A nanobody against a Nocardia YbaB/EbfC family protein

The surface this nanobody covers is a stretch of β-strand, its flanking loops and the face of a neighbouring helix, where hydrophobic side chains lie among charged ones. It belongs to a Nocardia protein of the YbaB/EbfC DNA-binding family. Every structure and outcome here is computed, and no affinity has been measured.

The target sequence is: MSNPVMDEIEARARRALNRLRDLGDEMAKVRARESSEDGAVTVEVDGSGALRDLRFTSAVSRMSPGEFEQVVVSTAHRAAAEAMARMGALITEFNEESAAQT

The starting nanobody is: QVQLQESGGGLVQAGGSLRLSCAASGSISSIVITGWYRQAPGKEREFVAGITSFGSTAYADSVKGRFTISRDNDTVYLQMNSLKPEDTAVYYCAAGSLAYLVRGGHGGYWGQGTQVTVSS

Here is the predicted structure of the unmutated complex.
Amino acid sequence: MSNPVMDEIEARARRALNRLRDLGDEMAKVRARESSEDGAVTVEVDGSGALRDLRFTSAVSRMSPGEFEQVVVSTAHRAAAEAMARMGALITEFNEESAAQT
Amino acid sequence: QVQLQESGGGLVQAGGSLRLSCAASGSISSIVITGWYRQAPGKEREFVAGITSFGSTAYADSVKGRFTISRDNDTVYLQMNSLKPEDTAVYYCAAGSLAYLVRGGHGGYWGQGTQVTVSS
């Protein structure tokens, strides 16, 4: 004989787990890609800020080593900031949906 | 800490070839950029070629078509063909780590340099 109260508790738990899995999947898809002003350097990061791609063109040959480092660092910081903003938006949306389902 | 060791320099006649090697040792797992710079007497150090751990390459206009940068694990090579007297310089290997990029650090690791002399 089924227990309707226990069945409803189980169904709610499964929906919560599915929503958490969906959030995790969306966060794992986050990528941010930024280029320097002249396009000489392009950086791609994931949602954790980890480096996923780093490309440069021959334009870097006209930079000093210090200029090149500064361009790479500033480009990476912009990419990381965008990735963090997307992660924050996903978490905010998830929290708002959870509150609406009370 | 990362140590870079250049090798392969020497004396060669114009039109000849040399292959430079840059072997990295130490805490090398985070190196994401390796490149070659050169400095002739009385001149500023200039970029020659670079390669990322993702395979992207770049070359100075003066060496395009003659030099090829490549990577095999922790060693980066610079194949120099059709050498000219103007290529005479001390060649330096340089590498940048992910930790320096993330923290906004300055400077990378530099080798001690290897002399390349191209006679006419």

Residues are numbered sequentially along each chain, not by an antibody scheme. At the outset, the binder's CDR2 lies along target residues L51 to T57, CDR1 reaches L51, L54 and F68, and CDR3 meets L51 and the helix at E69 and V72. Each design is compared with the parent sequence, meaning the best one so far.

Owing to H106→R, the complex is predicted to strengthen. This CDR3 position only grazes the target's E69, both before and after. Arginine is longer and more reliably positive than histidine, so attraction to the glutamate is plausible, although no salt bridge appears to confirm it. The mutation joins the parent sequence.

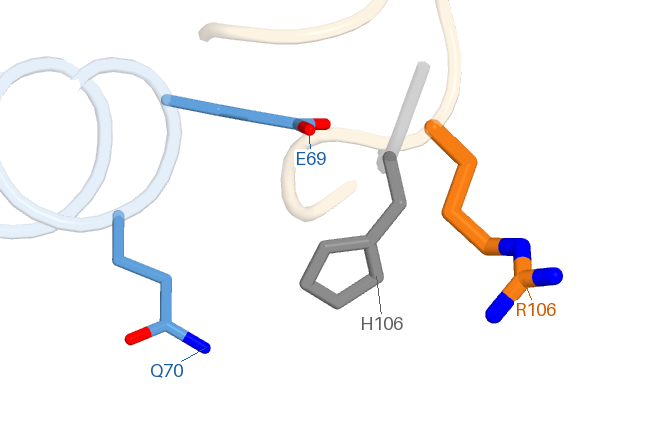
H106→R near the target's E69 and Q70, with the old side chain in gray, the new one in orange and target residues in blue. These views use one predicted model apiece and draw its polar contacts as dashes; a bond that most other predictions lack is treated as absent in the text.

As for G50→N/Y59→F/G107→S, the binder ends up with much worse predicted binding and no dependable placement on the target. In the parent, CDR2's G50 and Y59 brush the target's F56 and S58, and CDR3's G107 brushes E69. Asparagine may crowd a polar amide against the target's phenylalanine, but such light contacts cannot identify the culprit.

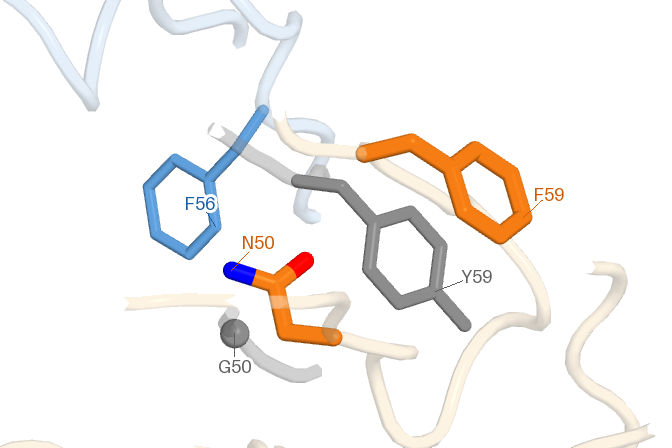
Y59→F and G50→N with the target's F56.

The modelled grip of the S56→F/A58→S/G105→I variant loosens sharply, and its position becomes uncertain. The parent's S56 rests against target R55 and hydrogen-bonds to the backbone of target F56, a bond a phenyl ring cannot make. The binder's A58 sits on target F56 and T57, where serine would add polarity. G105 only skims E69 and V73, so the CDR2 mutations are the likelier suspects.

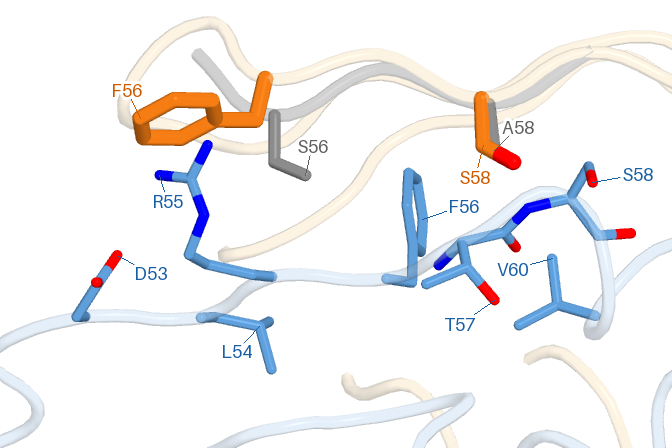
S56→F and A58→S, superposed on the parent complex, beside target residues D53 to S58 and V60.

The verdict on I33→N/L101→I/G105→E is greatly reduced predicted binding, with no reliable pose. The binder's I33, in CDR1, normally lies against the target's L54, F68 and V72, a hydrophobic patch ill suited to an amide. Isoleucine also reshapes the contact of binder residue 101 with V72, and the new glutamate would sit near the target's like-charged E69. Any of these could contribute.

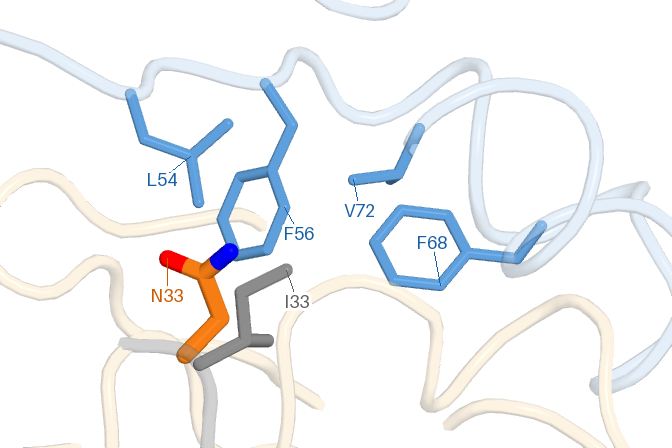
I33→N, superposed on the parent complex, with the target's L54, F56, F68 and V72.

Owing to T52→S alone, the predicted complex weakens greatly and loses its defined arrangement. The binder's T52 hydrogen-bonds to the backbone of target L54 and nestles against L54 and F56. Serine keeps the hydroxyl and gives up only a methyl group. That methyl may help packing in this particular parent, but the contacts do not account for so large an effect.

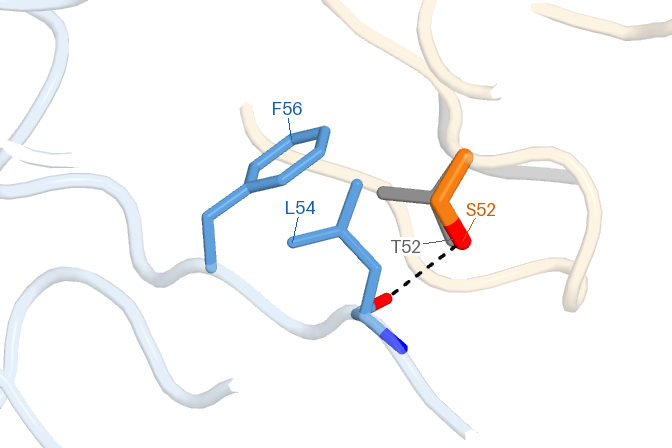
T52→S beside the target's L54 and F56.

As for Y100→W/L101→P/G107→E, the binder is expected to bind far worse, and it finds no convincing pose. In the parent's CDR3, Y100 leans on target E69 and L101 on V72. Tryptophan needs more room, proline restricts the backbone, and glutamate at 107 would bring another negative charge toward E69. Their separate effects are unknown.

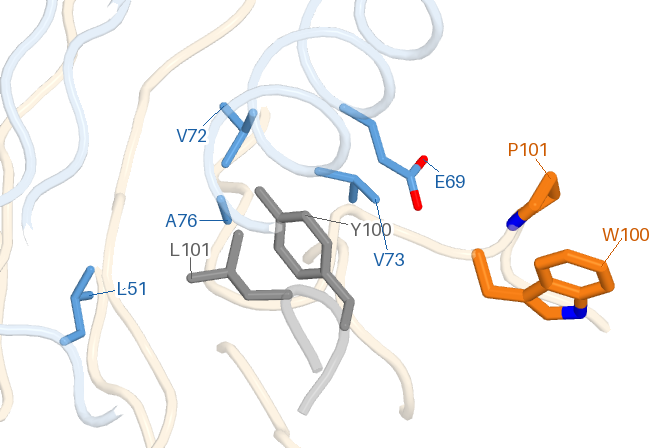
Y100→W and L101→P, superposed on the parent complex, with the target's L51, E69, V72, V73 and A76.

The computed grip of the V32→P/I51→N/Y100→L/L101→Y variant loosens drastically, leaving its docking unresolved. All three loops change. The binder's V32 had covered target L51 and L54, its I51 had just reached target F56, and Y100 and L101 had met E69 and V72. Proline could distort CDR1, and asparagine replaces a residue that usually points into a nanobody's core, so the trouble may lie partly within the binder.

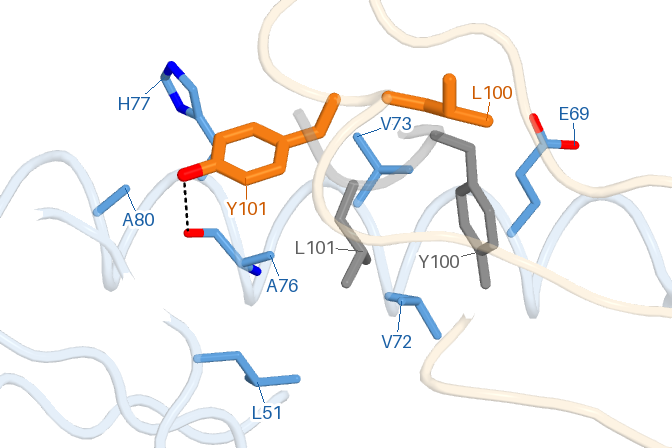
L101→Y and Y100→L with the target's L51, E69, V72, V73, A76, H77 and A80.

The verdict on F54→S/T57→N/G105→A is a steep fall in predicted binding, without a trustworthy pose. The binder's F54 spreads across target L51, R52, D53 and L54, a span serine is too small to cover. Its T57 and G105 make only glancing contacts, with the strand and helix respectively. Losing the ring is the most natural explanation, though it is not tested alone.

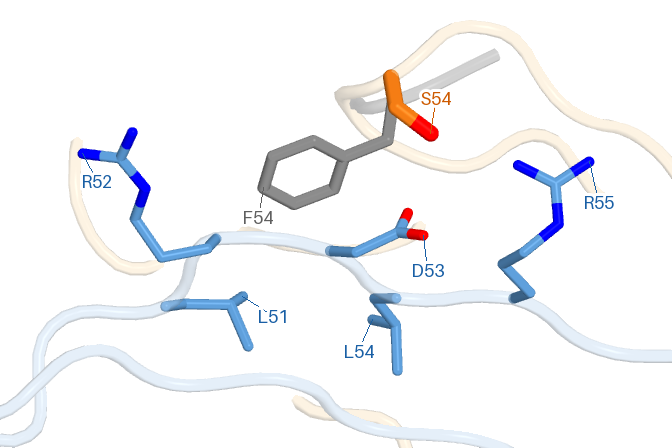
F54→S, superposed on the parent complex, against target residues L51 to R55.

Owing to R103→A/G105→F/G107→F, the modelled complex strengthens. Where two glycines had hardly reached the helix, the binder's F105 now lies on target E69 and V72, and F107 covers P65, F68 and E69, with a backbone hydrogen bond to E69. The loop's contacts also shift: L101 leaves V72 for the target's G49, and V102 gains H77. Position 103 has no steady contact either way. The rings probably help by covering exposed nonpolar surface, and all three mutations pass into the parent sequence.

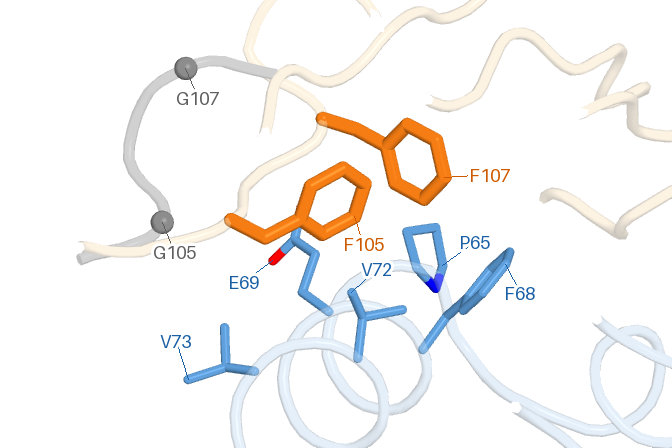
G107→F and G105→F, with the previous binder superposed, against the target's P65, F68, E69, V72 and V73.

As for T52→F/F54→Q/L98→M, predicted binding ends up much worse, and no clear pose emerges. Phenylalanine at binder position 52 removes the hydroxyl that can bond to the target's L54 backbone and adds considerable bulk. Glutamine gives up the flat ring over target L51 to L54, while methionine alters CDR3's contact with L51. All three changes fall along the same short stretch of target.

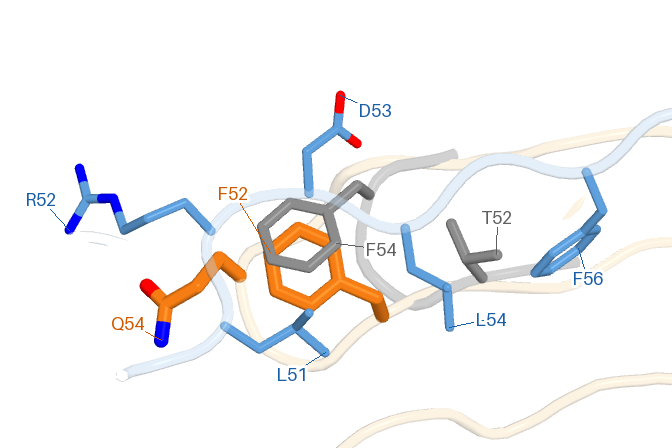
T52→F and F54→Q with target residues L51 to L54 and F56.

The predicted grip of the F54→Q/A58→L/L101→N variant slackens severely, again with no settled pose. Besides the loss of the ring, leucine may overfill the space the binder's A58 occupies against target F56 and T57, and asparagine replaces the leucine lying on target G49. Suspicion of F54→Q grows, but it still has company.

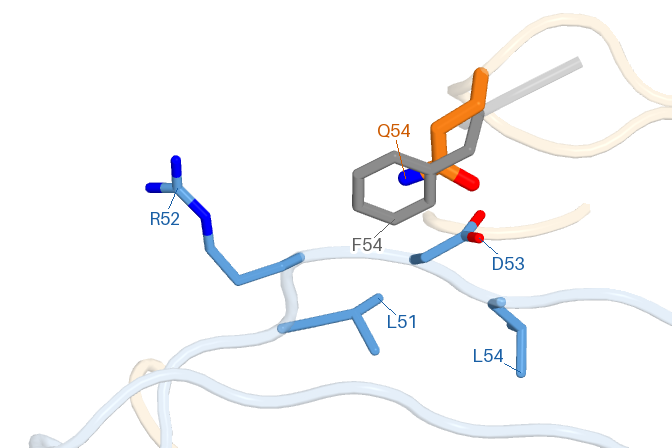
F54→Q beside the target's L51, R52, D53 and L54.

The verdict on I33→K/S56→V/F105→W is far weaker predicted binding, with the binder's placement in doubt. Lysine would put a charge where the binder's I33 meets the target's L54, F56 and F68. Valine cannot reproduce S56's side-chain hydrogen bond to the strand. With these two liabilities present, we learn little about whether tryptophan could replace F105 on the target's E69 and V72.

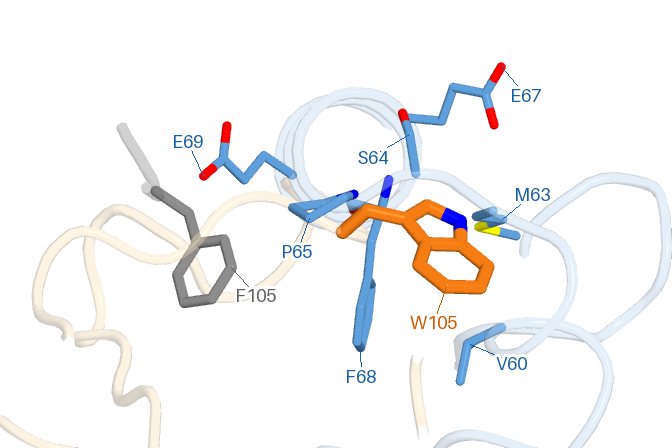
F105→W, superposed on the parent complex, near target residues including P65, F68 and E69.

With I28→T, the complex is predicted to stay about as strong as before. Neither side chain at this CDR1 position makes steady contact with the target, which probably explains the tolerance. Elsewhere, the binder's L101 picks up target A76, while V102 loses a backbone hydrogen bond to H77. The parent sequence keeps I28.

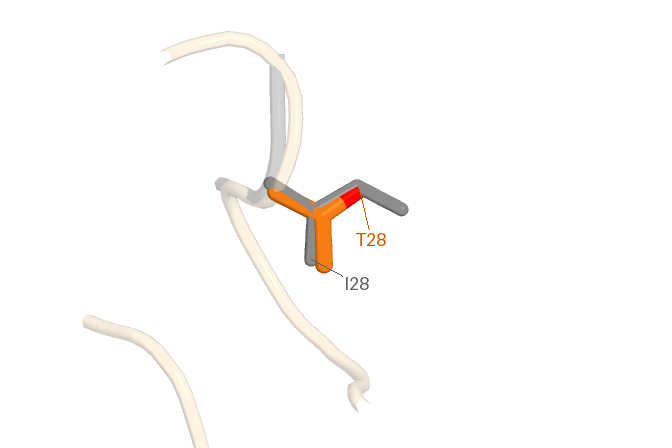
I28→T, with no target residue close enough to be drawn.

As for G104→E, the binder is expected to bind about as well as before. Glutamate, like glycine, just skirts the target's V73. Around it, the binder's Y100 gains target G49 and A103 gains A76 and H77, while V102 lets go of H77. CDR3 seems to trade one set of contacts for a comparable one, and the mutation is not carried forward.

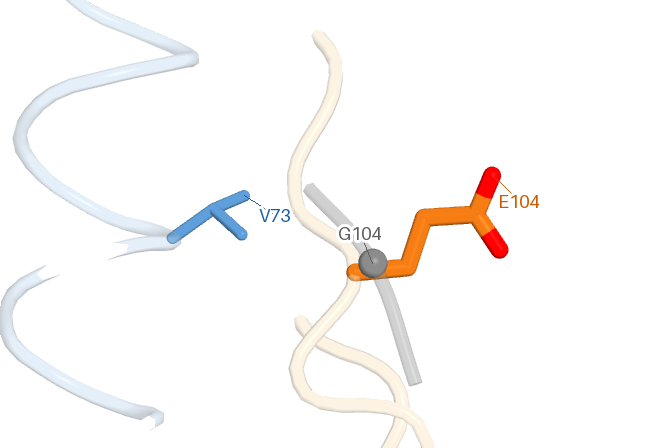
G104→E next to the target's V73.

The modelled grip of the T52→S/A99→R/L101→A/V102→A variant tightens. The binder's R99 forms a backbone-to-backbone hydrogen bond with target L51, where A99 had no steady contact. A101 makes another with G49 and sits against A76, while A102 largely gives up valine's hold on A76 and H77. Smaller side chains may let the CDR3 backbone settle against the target's loop, though no single mutation can take the credit. S52 retains threonine's hydrogen bond and packing, so the substitution that fared badly alone is tolerated in this setting. All four enter the parent sequence.

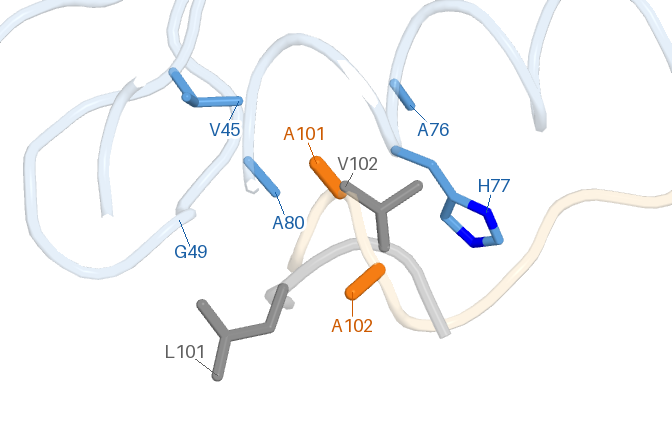
L101→A and V102→A, with the previous binder superposed, near the target's V45, G49, A76, H77 and A80.

The verdict on G50→L/F54→P/S56→R/R99→T is sharply reduced predicted binding. The binder's L50 gains packing on target F56 and F68, but P54 merely brushes the strand that phenylalanine covered. R56 forms a salt bridge with target D53, yet loses serine's hydrogen bond and lies close to the like-charged R55. T99 lacks the backbone bond to target L51, and the binder's V32, A58 and L98 each lose a contact. The new interactions apparently cannot make up for the poorer fit along the strand.

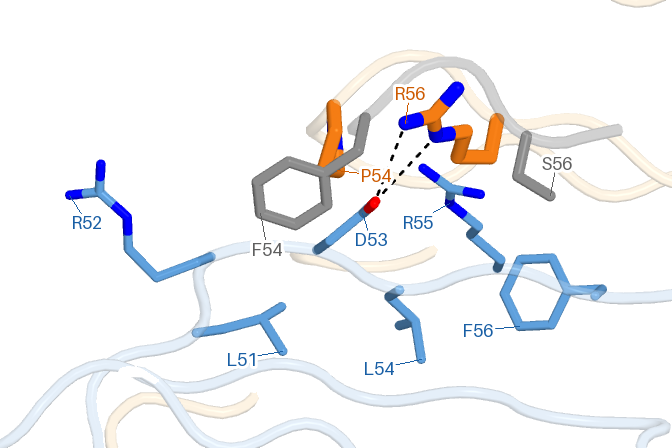
S56→R and F54→P along target residues L51 to F56.

The best design overall therefore carries T52→S/A99→R/L101→A/V102→A/R103→A/G105→F/H106→R/G107→F. It is predicted to bind far better than the starting nanobody, and its interface is modelled with confidence.

Its sequence is: QVQLQESGGGLVQAGGSLRLSCAASGSISSIVITGWYRQAPGKEREFVAGISSFGSTAYADSVKGRFTISRDNDTVYLQMNSLKPEDTAVYYCAAGSLRYAAAGFRFGYWGQGTQVTVSS

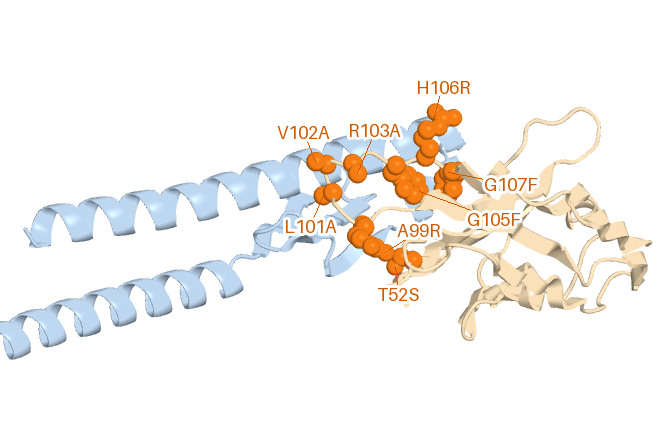
The whole final complex, with the target pale blue, the binder pale orange and side chains that differ from the start as orange spheres.

Along the target's strand, the predictions favor a binder with an aromatic ring at 54, small hydroxyl-bearing residues at 52 and 56 to bond with the target backbone, and a small side chain at 58. Hydrophobic residues at 32, 33 and 98 cover the patch formed by target L51, L54, F56 and F68. On the helix, the predictions favor phenylalanines at binder positions 105 and 107 and arginine at 106 near target E69, with framework Y37, F47 and W110 covering target V60, S61 and P65. At the target's G49 to L51 loop, they favor backbone hydrogen bonds from binder residues 99 and 101, seen with alanines at 101 and 102.

The changes to avoid appear to be polar or charged residues at binder position 33, loss of the ring at 54, and bulky replacements for the hydroxyl-bearing residues at 52 and 56. These are inferences from combined mutations, and even a conservative change, as at 52, can depend on the rest of the sequence.